# Nanobody variants against PhoB3

The target was the PhoB3 protein from Cytophagales.

Target sequence: MMSENYHVLFIDEDVFIRNILRHTLSAEFTITTLPNGIEAMSWLEQGHEPDIIVTELKLPHLDGRELIQLVRGSNLFGHIPILVLSVVDDSATRIDCLDRGADGYINKPFNPMEVRAKIRAILRRTQPSTASLVASY

Starting nanobody (numbered sequentially, not by an antibody scheme): QWQLVESGGGLVQAGGSLRLSCTASGFTISTYSNGWYRQTAGNEREWVAFINPRGFAFYADSVKGRFTISRDNAKNTVYLQMNSLKPEDTAVYYCATEDRNIVDGISWGQGTPVTVSS

The predicted pose of the binder on its target:
């Protein structure tokens, strides 16, 4: 089978959260973790093409709301689905993120398996079928 | 020089309790995320619990409801209260802290063994 794993870019300043999500997701996904929005934008601008971005809102330097805006404004990566995973737990912030172009929102504290399930759900909605790719052995 | 010293491990019967302590020296523990991992022979270390500088605590599903992580900033110490212990909790427990001198790094203590007898 020649299907490749979907690639997740995960952005959070907390090394423990990055490690937990890397361990949970790595059996099914290729995962890249970065500690802030500046490194995330630099990584995207180097031509890397993740299938989904998962980001915290409260990030040093370039915060997650700014990151959503920059991604959505790009001709190169503006189409990439965005899942917010954040300690911020109020309806106004959730609505603002969705209005800026986020495709989902999960509050911390979280169950890593729920994050995995939400990623699958978003990718199922936004990615082409892999059935046509499987024919080439 | 940054050091983490664990204590509080030992032998306990199933259903019992232990409290692990991890005291930091050379740095202020509350500046970083800190937590506990555990390891059985032949396996990778698995995370157990951690607490971030903002005070949010996170737990592995296998210990949720039985273990509690806390921090005493005045003593520069993080604790793991382990209740309702099971034989499956038998492991070497490692204190861990974020280490910004290593890319995505964690600094480890030497480990404290915990044995839960049936």
């Amino acid at each position: 089978m020649m299907s490749e794993n979907y690639h997740v870019l995960f952005i959070d300043e907390d090394v423990f959260i990055r490690n937990i999500l890397r361990h949970t997701l790595s059996a099914e996904f290729t995962i890249t973790t970065l500690p802030n929005g500046i490194e995330a934008m630099s990584w995207l601008e180097q031509g890397h093409e993740p299938d989904i971005i998962v980001t915290e809102l409260k990030l040093p330097h370039l915060d997650g709301r700014e990151l959503i805006q920059l991604v959505r404004g790009s001709n190169l990566f503006g189409h990439i689905p965005i899942l917010v995973l954040s300690v911020v737990d109020d309806s106004a912030t959730r609505i603002d993120c969705l209005d800026r172009g986020a495709d989902g929102y999960i509050n911390k504290p979280f169950n890593p398996m729920e994050v995995r399930a939400k990623i699958r759900a978003i990718l199922r909605r936004t990615q082409p079928s892999t059935a046509s790719l499987v024919a080439s052995y | 020089q940054w050091q983490l010293v664990e204590s509080g491990g030992g032998l306990v019967q199933a259903g019992g309790s232990l409290r692990l302590s991890c005291t930091a020296s050379g740095f202020t523990i509350s500046t970083y995320s800190n937590g506990w991992y555990r390891q059985t022979a032949g396996n990778e270390r698995e995370w157990v619990a951690f607490i971030n500088p903002r005070g949010f605590a996170f737990y592995a599903d296998s210990v949720k409801g039985r273990f509690t992580i806390s921090r005493d900033n005045a003593k520069n110490t993080v604790y793991l209260q382990m209740n309702s212990l099971k034989p499956e909790d038998t492991a070497v427990y490692y204190c861990a802290t974020e280490d910004r001198n290593i890319v995505d790094g964690i600094s480890w203590g030497q480990g404290t063994p915990v044995t839960v007898s049936s």

All structures and effects described here are computed predictions that have not been verified by experiment.

## 1. S33F

S33F, in CDR1, was predicted to weaken binding relative to the starting design, which served as the parent. The edit replaced a small hydroxyl side chain with a bulky aromatic ring. Neither nanobody could be placed reliably on the target, so no particular contact explained the loss.

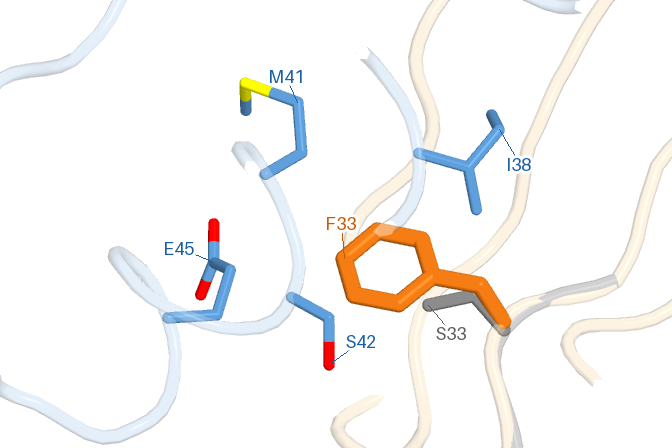
S33F near target Ile38, Met41, Ser42 and Glu45, with the parent overlaid on the new pose, the old side chain gray, the new one orange and target residues blue. Each close-up shows one of several predicted models, with close polar atoms joined by dashes; the text goes by what most predictions agree on, which may be fewer bonds.

## 2. S33M

With S33M, the nanobody was predicted to bind more weakly than the parent. Methionine offered a flexible hydrophobic chain in place of the serine hydroxyl, but the binding mode remained uncertain.

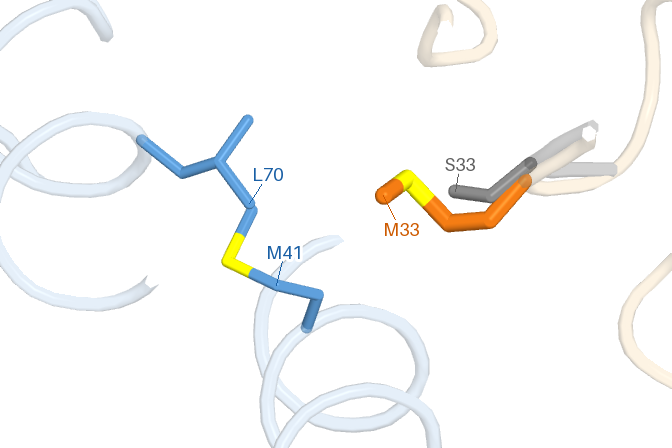
S33M with target Met41 and Leu70, the parent overlaid on the new pose.

## 3. S33Q

S33Q was predicted to be deleterious. Glutamine kept the position polar while lengthening it, and again no dependable pose emerged. Since aromatic, aliphatic and polar replacements had all fared worse, their larger size may have been the shared problem.

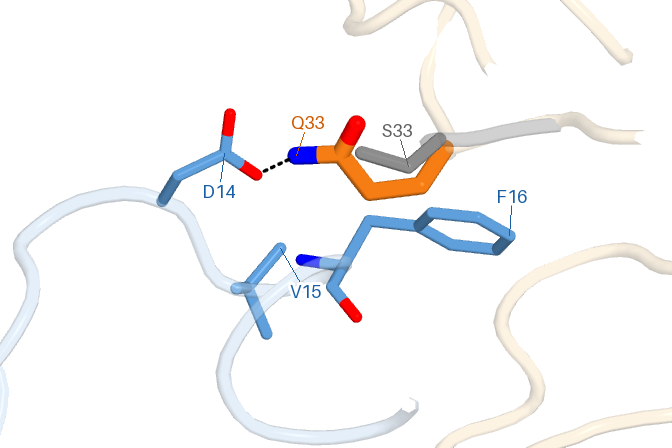
S33Q beside target Asp14, Val15 and Phe16, the parent overlaid on the new pose.

## 4. E98V

In CDR3, E98V was predicted to weaken binding. It exchanged a negative charge for a short, branched hydrophobic group. With the nanobody's placement unresolved, the cost could not be assigned to either charge or shape.

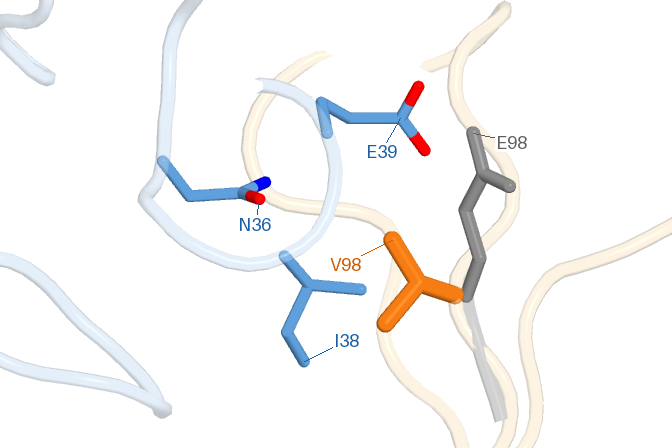
E98V near target Asn36, Ile38 and Glu39, the parent overlaid on the new pose.

## 5. S33V

The S33V design was predicted to bind more weakly. Valine is only a little larger than serine, but it is branched and lacks the hydroxyl. There were no trustworthy contacts to compare, although the four replacements together suggested that this CDR1 position suited a residue both small and polar.

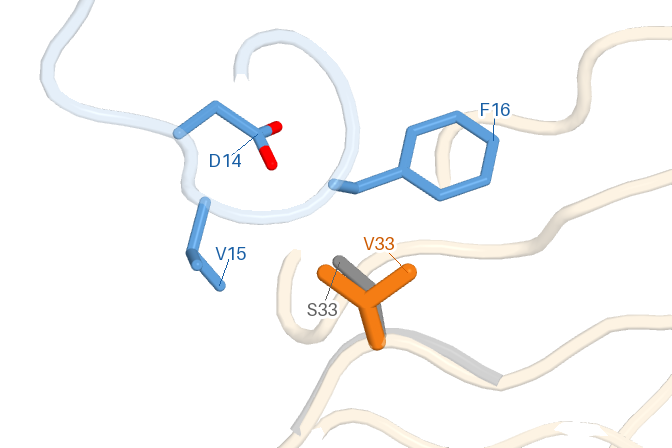
S33V with target Asp14, Val15 and Phe16, the parent overlaid on the new pose.

## 6. I106P

I106P, near the end of CDR3, was predicted to be deleterious. Proline restricts the backbone and removes its amide hydrogen, which might have disturbed the loop. The modelled complex was too uncertain to confirm this.

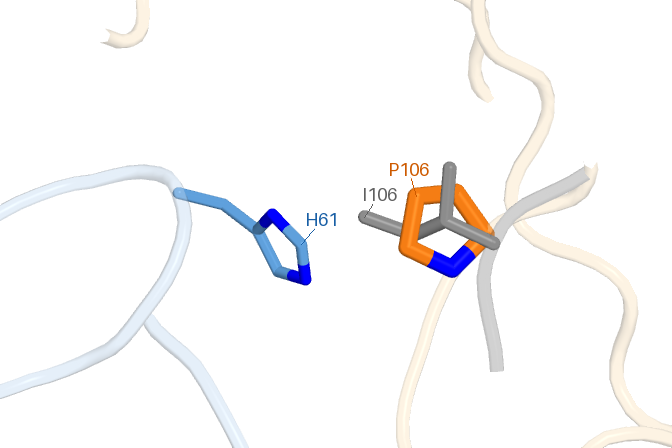
I106P beside target His61, the parent overlaid on the new pose.

## 7. D104Q

Weaker binding was predicted for D104Q. This CDR3 edit replaced a carboxylate with a longer, neutral amide. The lost charge may have mattered, but neither design had a pose firm enough to identify a partner for it.

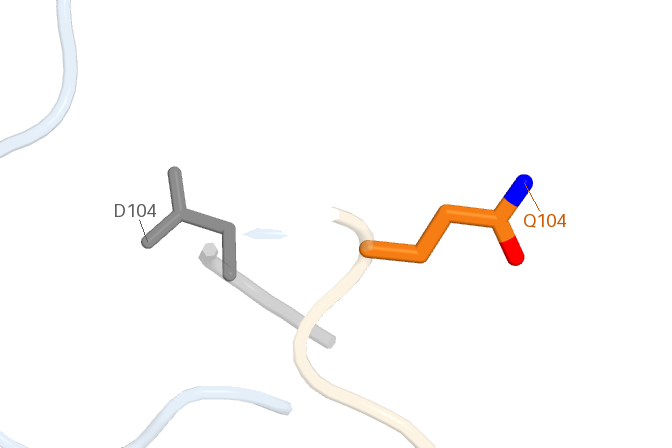
D104Q with the parent overlaid on the new pose and no target residue near enough to draw.

## 8. E98D

E98D was predicted to weaken binding. Aspartate preserved the charge while shortening the side chain by one carbon, and the placement stayed unresolved. Taken with E98V, this suggested that glutamate's reach might matter at this CDR3 position.

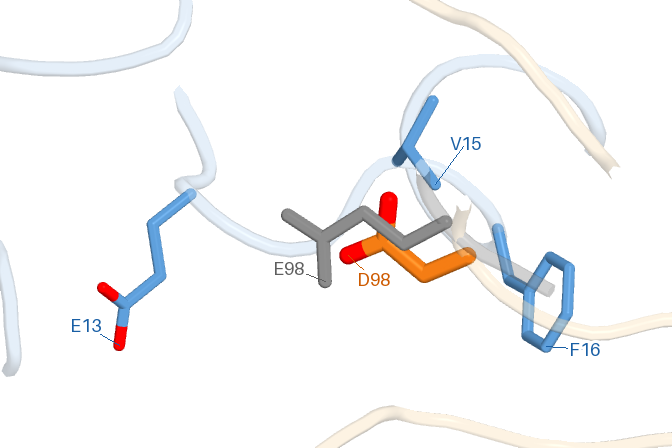
E98D with target Glu13, Val15 and Phe16.

## 9. I106G

The nanobody carrying I106G was predicted to bind more weakly, leaving the starting design as the parent. No reliable contacts were available to explain it. Glycine loosens a backbone whereas proline stiffens it, so the loss with both hinted that a substantial hydrophobic side chain was useful here.

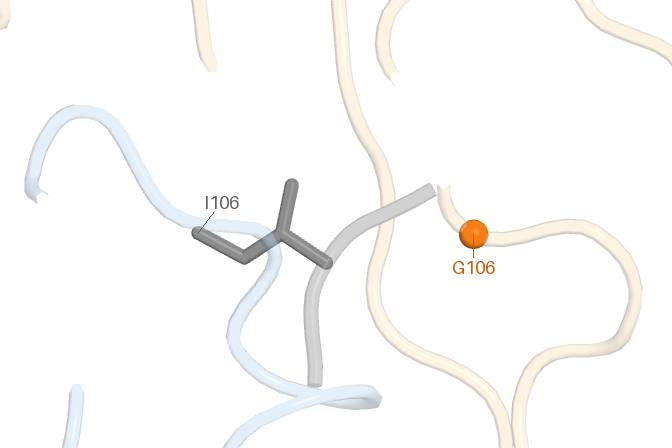
I106G with the parent overlaid on the new pose and no target residue within drawing distance.

## 10. N34M

N34M, in CDR1, was predicted to strengthen binding greatly, and this design became the parent. The nanobody now adopted a well-defined pose on the target, yet its Met34 only grazed target Phe16.

So slight a contact did not explain so large a gain. This position usually points into a nanobody's core, where methionine is common. Replacing the polar asparagine may therefore have improved internal packing and steadied the neighbouring binding surface.

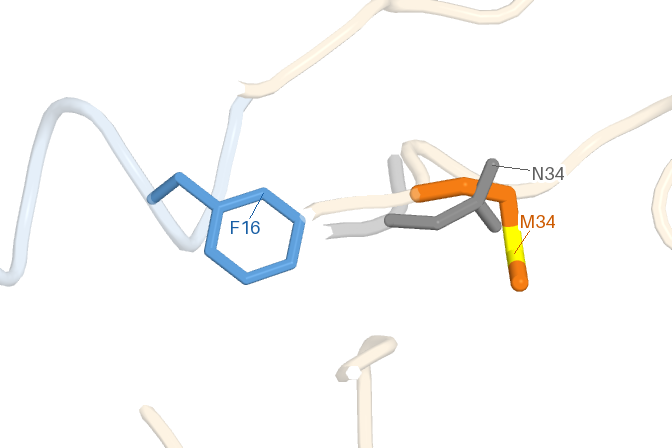
N34M beside target Phe16.

## 11. F58Q

Adding F58Q in CDR2 gave a design predicted to bind more tightly. The parent's Phe58 had packed against Pro109 and Phe110 in a target loop. Gln58 preserved both contacts and added a hydrogen bond to the backbone of target Phe110.

Loops often leave backbone groups available for pairing, and the glutamine amide could use one in a way that a phenyl ring could not. That added bond probably accounted for the gain. The edit was carried forward with N34M.

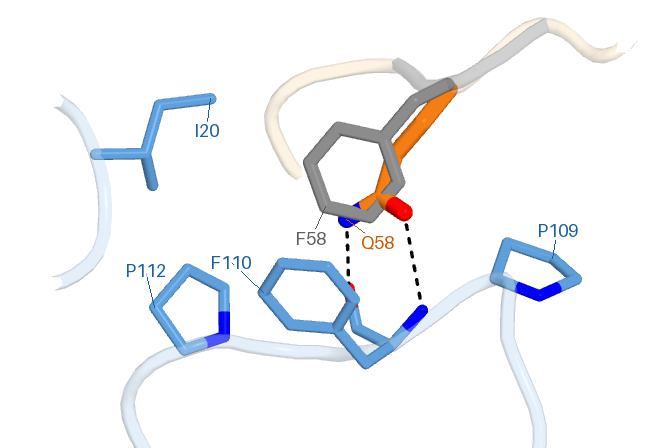
F58Q among target Ile20, Pro109, Phe110 and Pro112.

## 12. G35K

G35K, in CDR1, was predicted to be strongly deleterious and was not kept. The parent's Gly35 had made only glancing contact with target Phe16, and with lysine there the nanobody no longer had a dependable pose. Glycine probably left room for the target's aromatic ring, which a long, charged side chain would have crowded.

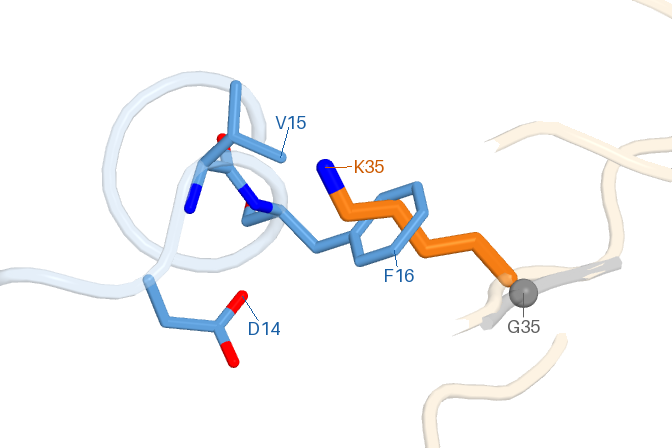
G35K laid onto the parent's pose, with target Asp14, Val15 and Phe16.

## 13. G35F

G35F was predicted to weaken binding, so the parent stayed unchanged. The nanobody took up a different pose, in which its Phe35 lay against target Ile38, whereas Gly35 had sat at the edge of target Phe16. Both a charged and a hydrophobic side chain had thus upset the parent's arrangement, suggesting that lack of space was the common cause.

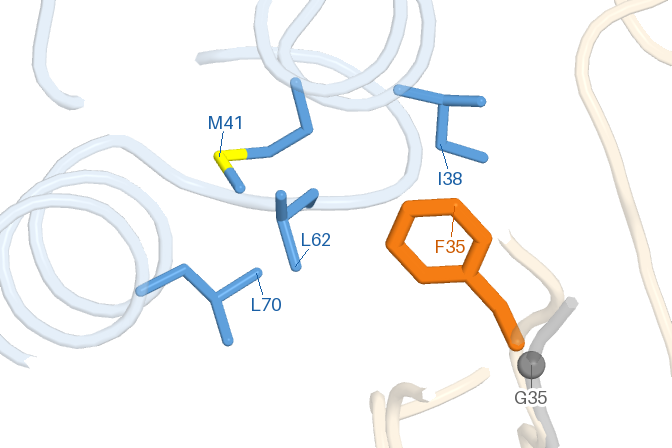
G35F with target Ile38, Met41, Leu62 and Leu70, the parent overlaid on the new pose.

## 14. I106L

I106L was predicted to be beneficial, and it joined N34M/F58Q in the parent. In CDR3, Ile106 had rested against Phe16 and Asn19 on a target helix. Leu106 kept the Phe16 contact and traded Asn19 for target Val15. Elsewhere, nanobody Phe50 gained packing against target Asp14.

Leucine is the same size as isoleucine but branches farther from the backbone. That shape may have better fitted the target's hydrophobic Val15 and Phe16 pair, though the new Phe50 contact could also have contributed.

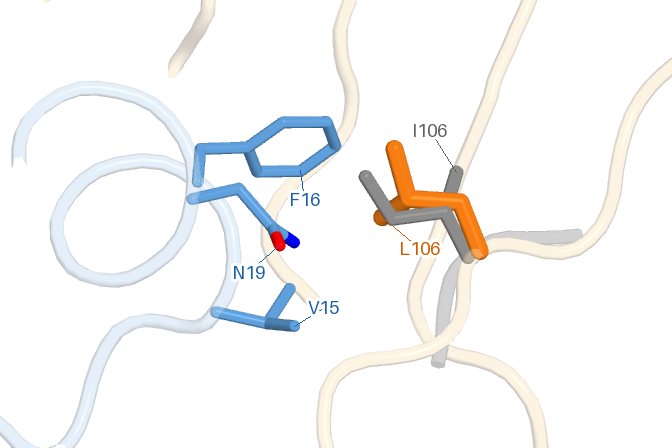
I106L with target Val15, Phe16 and Asn19.

## 15. N52H

With N52H in CDR2, the design was predicted to bind more weakly and was set aside. Asn52 had lightly brushed target Asp14, while His52 made similarly faint contacts with target Asp14 and Val87. Nanobody Phe50, however, lost its packing on Asp14. The larger ring may have shifted CDR2 enough to cost a neighbour's contact while adding little of its own.

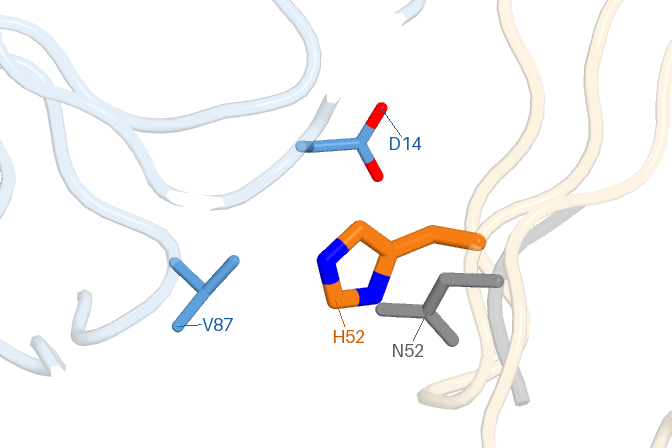
N52H near target Asp14 and Val87.

## 16. D104L

D104L, in CDR3, was predicted to weaken binding and was not retained. The parent's Asp104 had formed salt bridges with target Arg18 and Arg22, and a hydrogen bond to target Thr33. Leu104 lost these, although it packed against both arginines and kept the backbone hydrogen bond to target Asn19. Nonpolar contact was apparently a poor substitute for charge pairing at this basic patch.

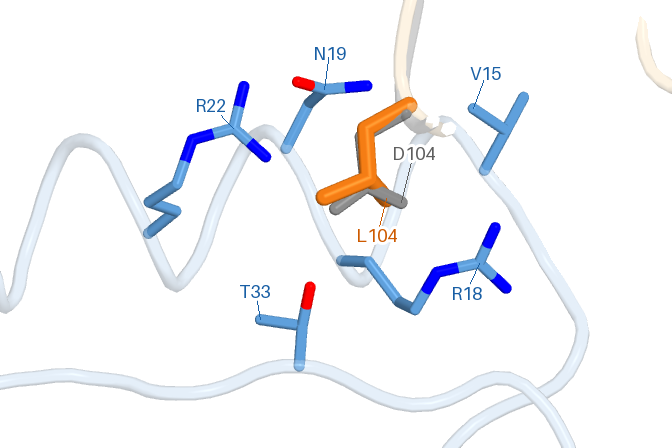
D104L among target Val15, Arg18, Asn19, Arg22 and Thr33.

## The best design and what the predictions favored

The best design was N34M/F58Q/I106L, which had a confidently modelled interface and was predicted to bind far more tightly than the start.

Final sequence: QWQLVESGGGLVQAGGSLRLSCTASGFTISTYSMGWYRQTAGNEREWVAFINPRGFAQYADSVKGRFTISRDNAKNTVYLQMNSLKPEDTAVYYCATEDRNIVDGLSWGQGTPVTVSS

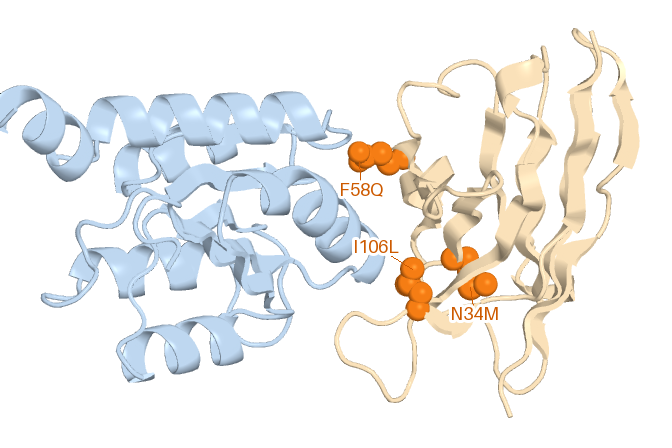
The final complex, with the target pale blue, the nanobody pale orange and the N34M/F58Q/I106L side chains as orange spheres.

The predictions favored a largely hydrophobic surface around the target helix bearing Phe16. Nanobody Ser33, Tyr37, Phe50, Ala96 and Leu106 all packed against that ring. Trp47 and Phe50 covered target Ile20, while Glu98 and Leu106 met target Val15. Methionine was preferred to asparagine at nanobody position 34, probably as internal support, and leucine was the best residue tried at 106.

Polar contacts surrounded this centre. The nanobody did best with aspartate at 104 facing the target's arginines, glutamine at 58 reaching the target Phe110 backbone, and serine at 33 hydrogen bonding to target Asp14. Nanobody Arg54 also formed a salt bridge with target Glu13, Asp61 hydrogen bonded to target Asn111, and Phe56 lay against target Val87, Lys108 and Pro109, although no edit tested those three positions.

On the nanobody, the predictions argued against larger side chains at 33, 35 and 52, shortening Glu98, removing the charge at 104, and placing proline or glycine at 106.